Designing a minibinder for a Lactobacillaceae Fur family regulator

The site on this Fur family transcriptional regulator poses a mixed chemical problem. Hydrophobic side chains lie among hydroxyls, amides and charges, so a binder must cover greasy surface while compensating polar groups for the water they lose. Every structure and binding effect here is predicted from modelled interfaces, not measured.

Target sequence: MNNHEIDLVINKLKSAGNKVTEPRKMIIEYMINHQTHPTVDMIHSDLNNLPLSTIYNTLELLVDMNIVIEIDSTNDEKTHYDYFGKPHYHVVCTNCGKITDADNFDFSKLPTAANEATDYHITGMGVEVYGLCPDCQKITNKKE

Starting binder, 64 residues: PPLIFPPELSEFDKKFLRFAMRLAKSEEQAKQYALDYAKENGAEEYYPFYVQAIERNFEIVKNQ

Folding the sequences together gives this model.
């Protein structure tokens, strides 16, 4: 059960100014717990007590926030939606081991590219970048 | 054949209406989906354009 991950998504939506109603929570849970690349039709069939409009509006919000990706299949010409997870972005100094978050690095296109590049169903992503922090640069590598 | 949407509709609206028409078992059900959508988005004034889009395109969508 992915209750912690569900709560993180809910909090992200709230922090962006969105209301998280019970129907929206149900859709979020569905996307996190299902690895089927569902279409809107499939989600509506499985959550048939929810209005189509609510499902659509919630999915598009999640796409705008890069929590869900759209996968366009050439085989059935339908839009599939998939929860991609939260990428973990860390910069690690190879000399001193300092770990810094990569706050200004745009990873927004990586989930889609990763999912298209493999036969695997991608459920998450982590990015670690290795280099020398500014302090270690002063010690080991004089500027040219 | 290509679907024909009133120019007042956004791409967001057009995408929803394609889903509504494909999922609906009847034109009236598609219109009900569009009414619910209009109410949820505070866009009831646009409902006549949603209806126009459905009436123009429903048979085309169902024959694809």

Each variant is compared with the incumbent, the best design so far. Mutations are always in the binder.

1. Q: Binder Phe16, in helix 1, packs against target Leu52, Ser53 and Tyr56. Does F16Q make the binder stickier?

A: No, it is predicted to be much less sticky, with no reliable bound arrangement. A flexible, polar amide is probably a poor substitute for a ring lying against leucine and tyrosine.

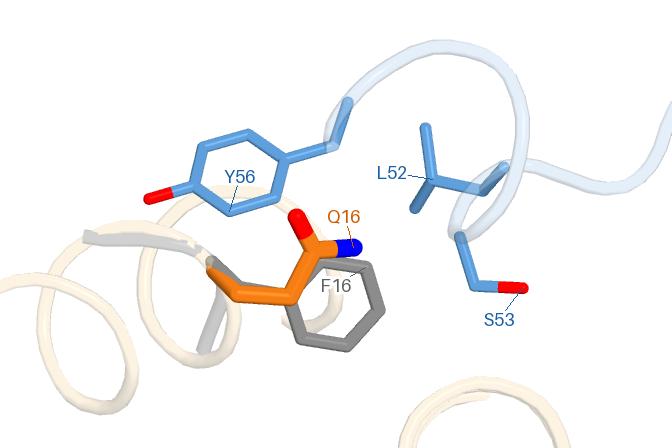
F16Q overlaid on the incumbent's pose near target Leu52, Ser53 and Tyr56, with the old side chain gray, the new one orange and target residues blue. These views use one predicted model apiece and draw its polar contacts as dashes; a bond that most other predictions lack is treated as absent in the text.

2. Q: Binder Lys15, in helix 1, lies against target Tyr56 and Glu60 and forms salt bridges with Glu60 and Glu70. If K15I were the only difference, would binding remain the same?

A: No, predicted binding falls sharply, and the model cannot place the binder with confidence. Isoleucine likely lacks both the reach and the charge to serve these glutamates.

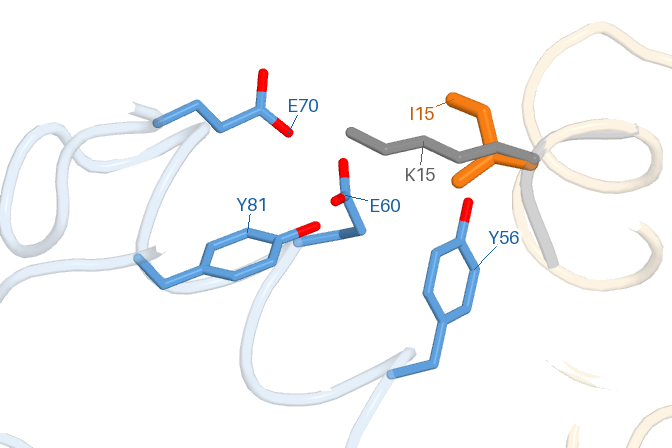
K15I overlaid on the incumbent's pose, with target Tyr56, Glu60, Glu70 and Tyr81.

3. Q: Binder Arg22, in helix 1, forms a salt bridge with target Asp41, while sitting near the like charge of target Lys78. What is the binding outcome of R22Y?

A: A large predicted reduction, with no dependable complex. Pairing with Asp41 seems to be worth more than any relief from repulsion.

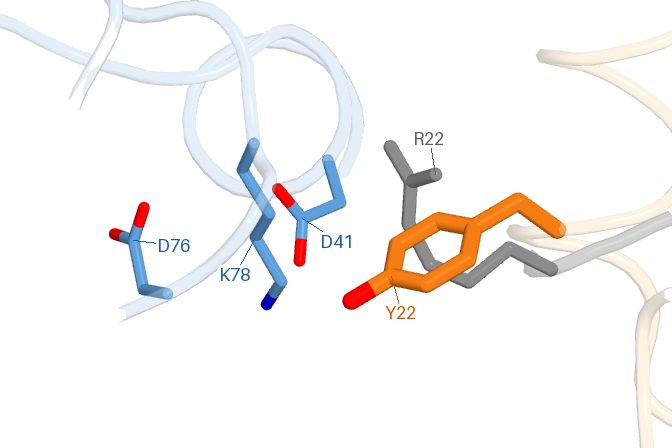
R22Y with target Asp41, Asp76 and Lys78.

4. Q: In binder helix 2, Tyr37 rests on target Ser53 and Tyr56, while Glu40 hydrogen-bonds to target Ser53, Thr54 and Asn57. Is Y37T with E40D a stronger binder, a weaker binder or no change?

A: A far weaker binder in the prediction, and its placement is uncertain. Both side chains shorten and may fall short of their partners, but their effects cannot be separated.

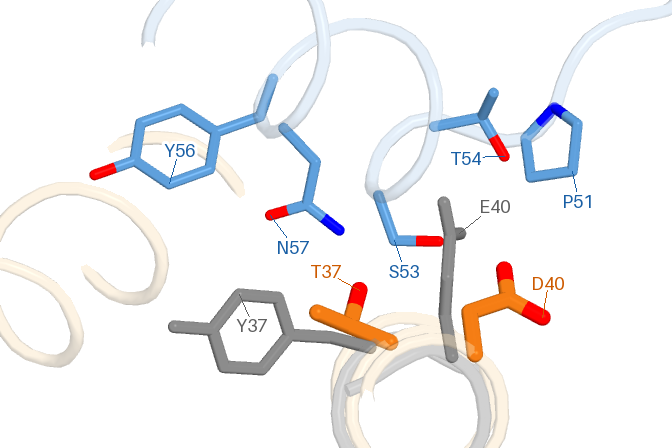
Y37T and E40D overlaid on the incumbent's pose, with target Ser53, Thr54, Tyr56 and Asn57.

5. Q: Binder Leu23, in helix 1, touches target Leu52. How would L23S change the interaction?

A: It is expected to weaken it greatly, and no convincing pose emerges. Small, polar serine probably leaves a hydrophobic gap.

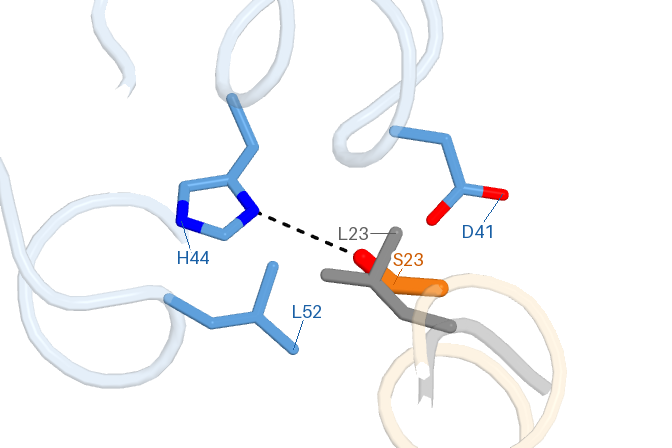
L23S with target Asp41, His44 and Leu52.

6. Q: Binder Phe12, in helix 1, packs against target Tyr56 and Glu60, and its backbone hydrogen-bonds to Tyr56. Does F12Y make the binder stickier?

A: Yes, much stickier by prediction, and this variant becomes the incumbent. Tyr12 keeps those contacts and adds a hydrogen bond to target Asn57. The gain plausibly comes from a hydroxyl finding a partner without disturbing the ring's packing.

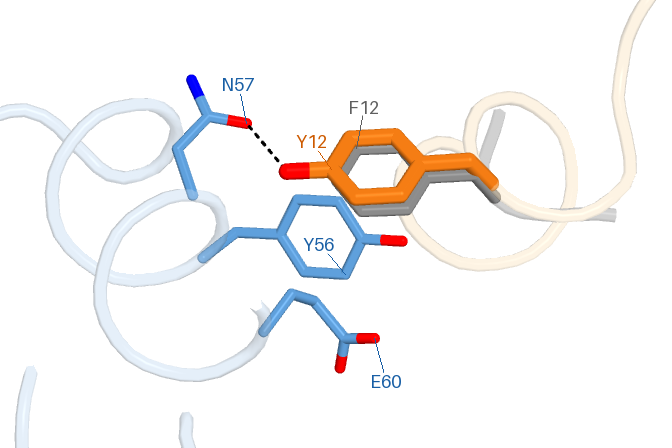
F12Y with target Tyr56, Asn57 and Glu60.

7. Q: In the new incumbent, binder Leu23 contacts target Asp41, His44 and Leu52. If L23I were the only difference, would binding remain the same?

A: No, computed binding drops steeply, with no trustworthy pose. Isoleucine is just as greasy but branches nearer the backbone. Taken with L23S, this suggests the position needs leucine's shape as well as its hydrophobicity.

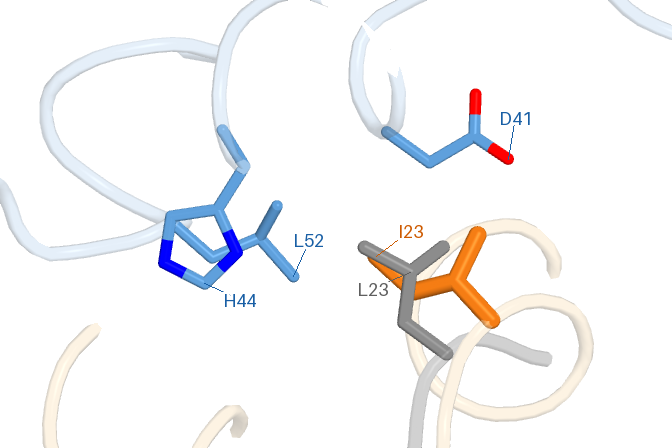
L23I with target Asp41, His44 and Leu52.

8. Q: Binder Phe19, in helix 1, covers target Val40 and Tyr56. What is the binding outcome of F19H?

A: A predicted reduction. His19 touches the same residues, but binder Arg22 loses its salt bridge to target Asp41 and moves away from target Lys78. The cost may lie in that lost bridge, or in putting a polar ring against hydrophobic surface.

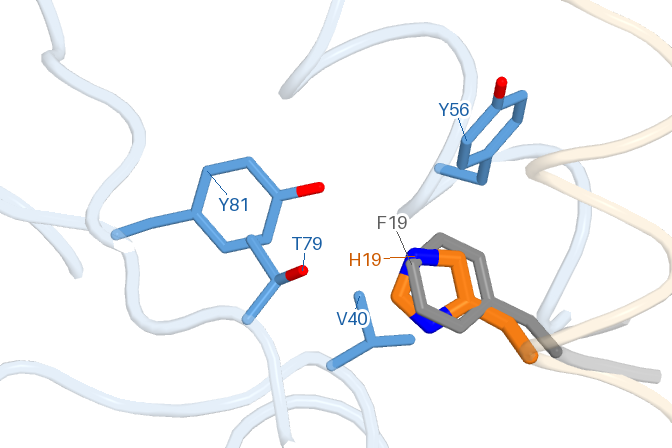
F19H with target Val40, Tyr56, Thr79 and Tyr81.

9. Q: Binder Phe16 still rests on target Leu52, Ser53 and Tyr56. Which bin does F16V belong in: stronger, weaker or unchanged?

A: Much weaker, as modelled, with no clear way of docking. Valine is nonpolar but probably too small to span this patch.

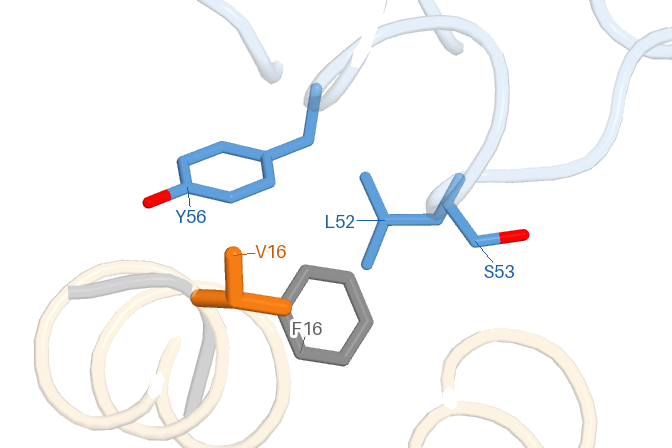
F16V overlaid on the incumbent's pose, with target Leu52, Ser53 and Tyr56.

10. Q: Binder Arg22 pairs with target Asp41, and binder Tyr33, in helix 2, leans on target Leu52. How would R22N with Y33V change the interaction?

A: It is predicted to weaken it severely, leaving the pose unresolved. Losing the charge at position 22 could be enough, as R22Y suggests, so this says little about Y33V itself.

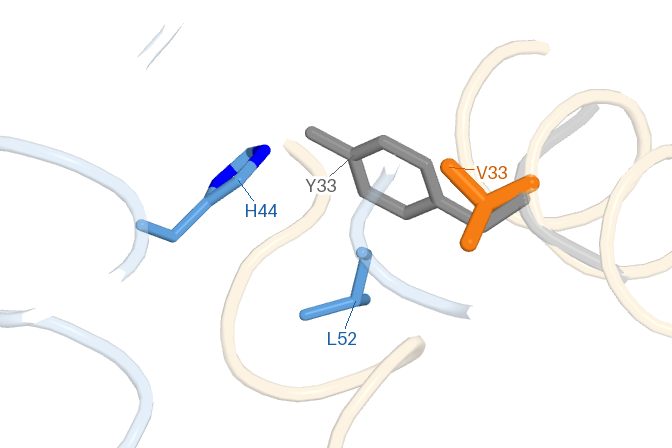
Y33V overlaid on the incumbent's pose, with target His44 and Leu52.

11. Q: Binder Tyr12 contacts target Tyr56, Asn57 and Glu60, while binder Asp36, in helix 2, only grazes target Ser53. Does Y12H with D36E make the binder stickier?

A: No, predicted stickiness is far lower, and no credible complex forms in the model. Histidine may be too short to reach Asn57 and may pack less well, though D36E could also contribute.

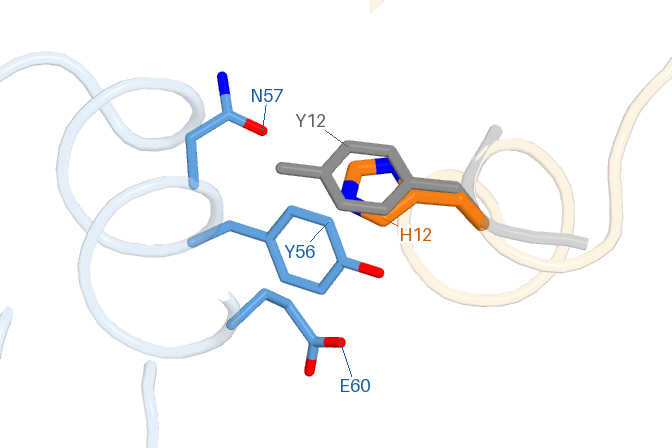
Y12H with target Tyr56, Asn57 and Glu60.

12. Q: Binder Phe16 sits against target Leu52, Ser53 and Tyr56. If F16M were the only difference, would binding remain the same?

A: No, a large decrease is predicted, without a secure placement. Methionine is sizeable and hydrophobic, so this result, alongside glutamine and valine, points to a need for a flat, rigid ring.

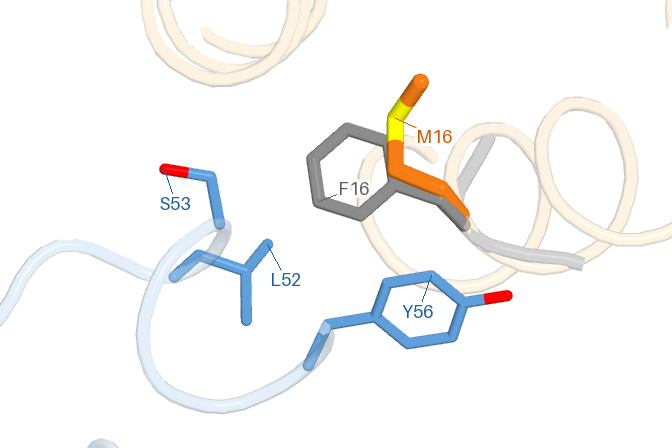
F16M overlaid on the incumbent's pose, with target Leu52, Ser53 and Tyr56.

13. Q: Binder Glu40 hydrogen-bonds to target Ser53, Thr54 and Asn57, including the backbone of Thr54. What is the binding outcome of E40H?

A: A large computed reduction, with the binder's position left in doubt. Histidine probably cannot reproduce the way a carboxylate on a long arm accepts hydrogen bonds from neighbouring donors.

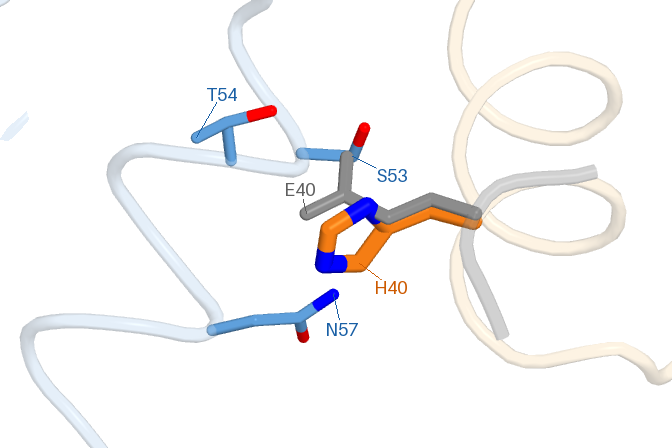
E40H with target Ser53, Thr54 and Asn57.

14. Q: Binder Tyr33 packs against target Leu52. Does Y33D sort as stronger, weaker or unchanged?

A: A stronger binder by prediction, and Y33D joins F12Y in the incumbent. Asp33 still touches Leu52, while binder Leu23 loses contact with target His44. These contacts do not explain the gain, but the ring appears dispensable here.

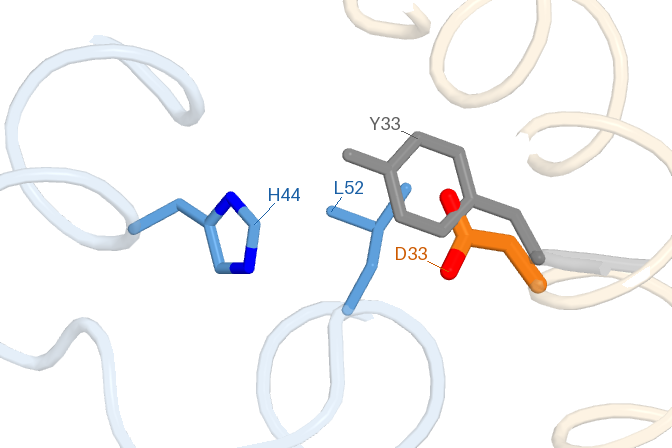
Y33D with target His44 and Leu52.

15. Q: Binder Phe19 lies on target Val40 and Tyr56, and binder Tyr37 on target Ser53 and Tyr56. How would F19I with Y37F change the interaction?

A: It is predicted to strengthen it, and both mutations are carried forward. Each position keeps its partners, with Ile19 also reaching target Leu52 and Phe37 reaching target Asn57. Binder Lys15 shifts its packing from target Glu60 to Thr79 but retains its salt bridges. A closer nonpolar fit may be responsible, though neither mutation can be credited alone.

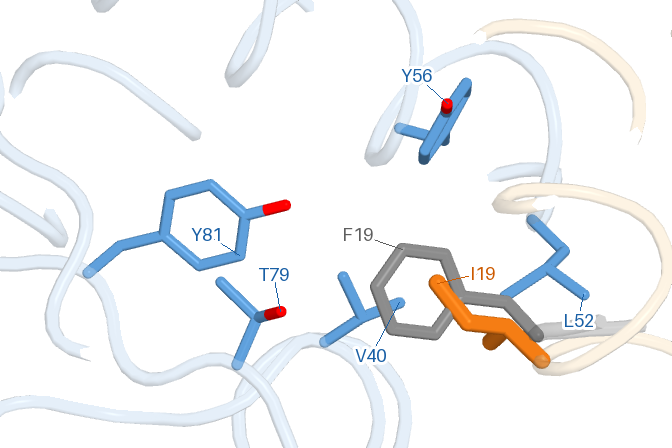
F19I with target Val40, Leu52, Tyr56, Thr79 and Tyr81.

16. Q: Binder Lys15 packs against target Tyr56 and Thr79 and pairs with Glu60 and Glu70, while binder Phe16 covers target Leu52, Ser53 and Tyr56. Does K15V with F16T make the binder stickier?

A: No, it is modelled as far less sticky, with no reliable pose. The variant removes both a charge and a ring, and earlier single mutations suggest either loss could suffice.

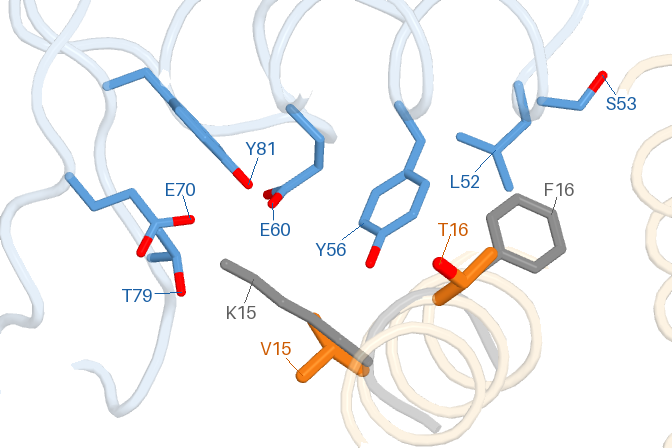
K15V and F16T overlaid on the incumbent's pose, with target Leu52, Ser53, Tyr56, Glu60 and Glu70.

The best design overall is variant 15, carrying F12Y, F19I, Y33D and Y37F. It is predicted to bind far better than the start, with a confidently modelled interface.

Final sequence: PPLIFPPELSEYDKKFLRIAMRLAKSEEQAKQDALDFAKENGAEEYYPFYVQAIERNFEIVKNQ

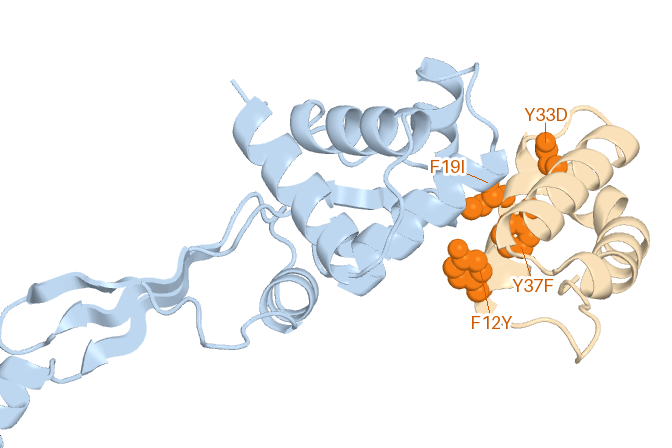
The final complex, with the target pale blue, the binder pale orange and side chains that differ from the start as orange spheres.

The predictions favor a hydrophobic centre over target Val40, Leu52 and Tyr56, supplied by binder Phe16, Leu23 and nonpolar residues at 19 and 37, where isoleucine and phenylalanine do well together. Position 33 does better with aspartate than tyrosine, for unclear reasons.

Around that centre, they favor matched polar partners: binder Tyr12 for target Asn57, binder Lys15 for target Glu60 and Glu70, and binder Arg22 for target Asp41. Binder Glu40 serves target Ser53 and Thr54. Binder Asn41 also hydrogen-bonds to target Asn57, but no variant tests it.

The predictions argue against removing the charges at binder positions 15, 22 and 40, placing polar side chains at 16, 19 or 23, and assuming that any hydrophobic residue can replace Phe16 or Leu23.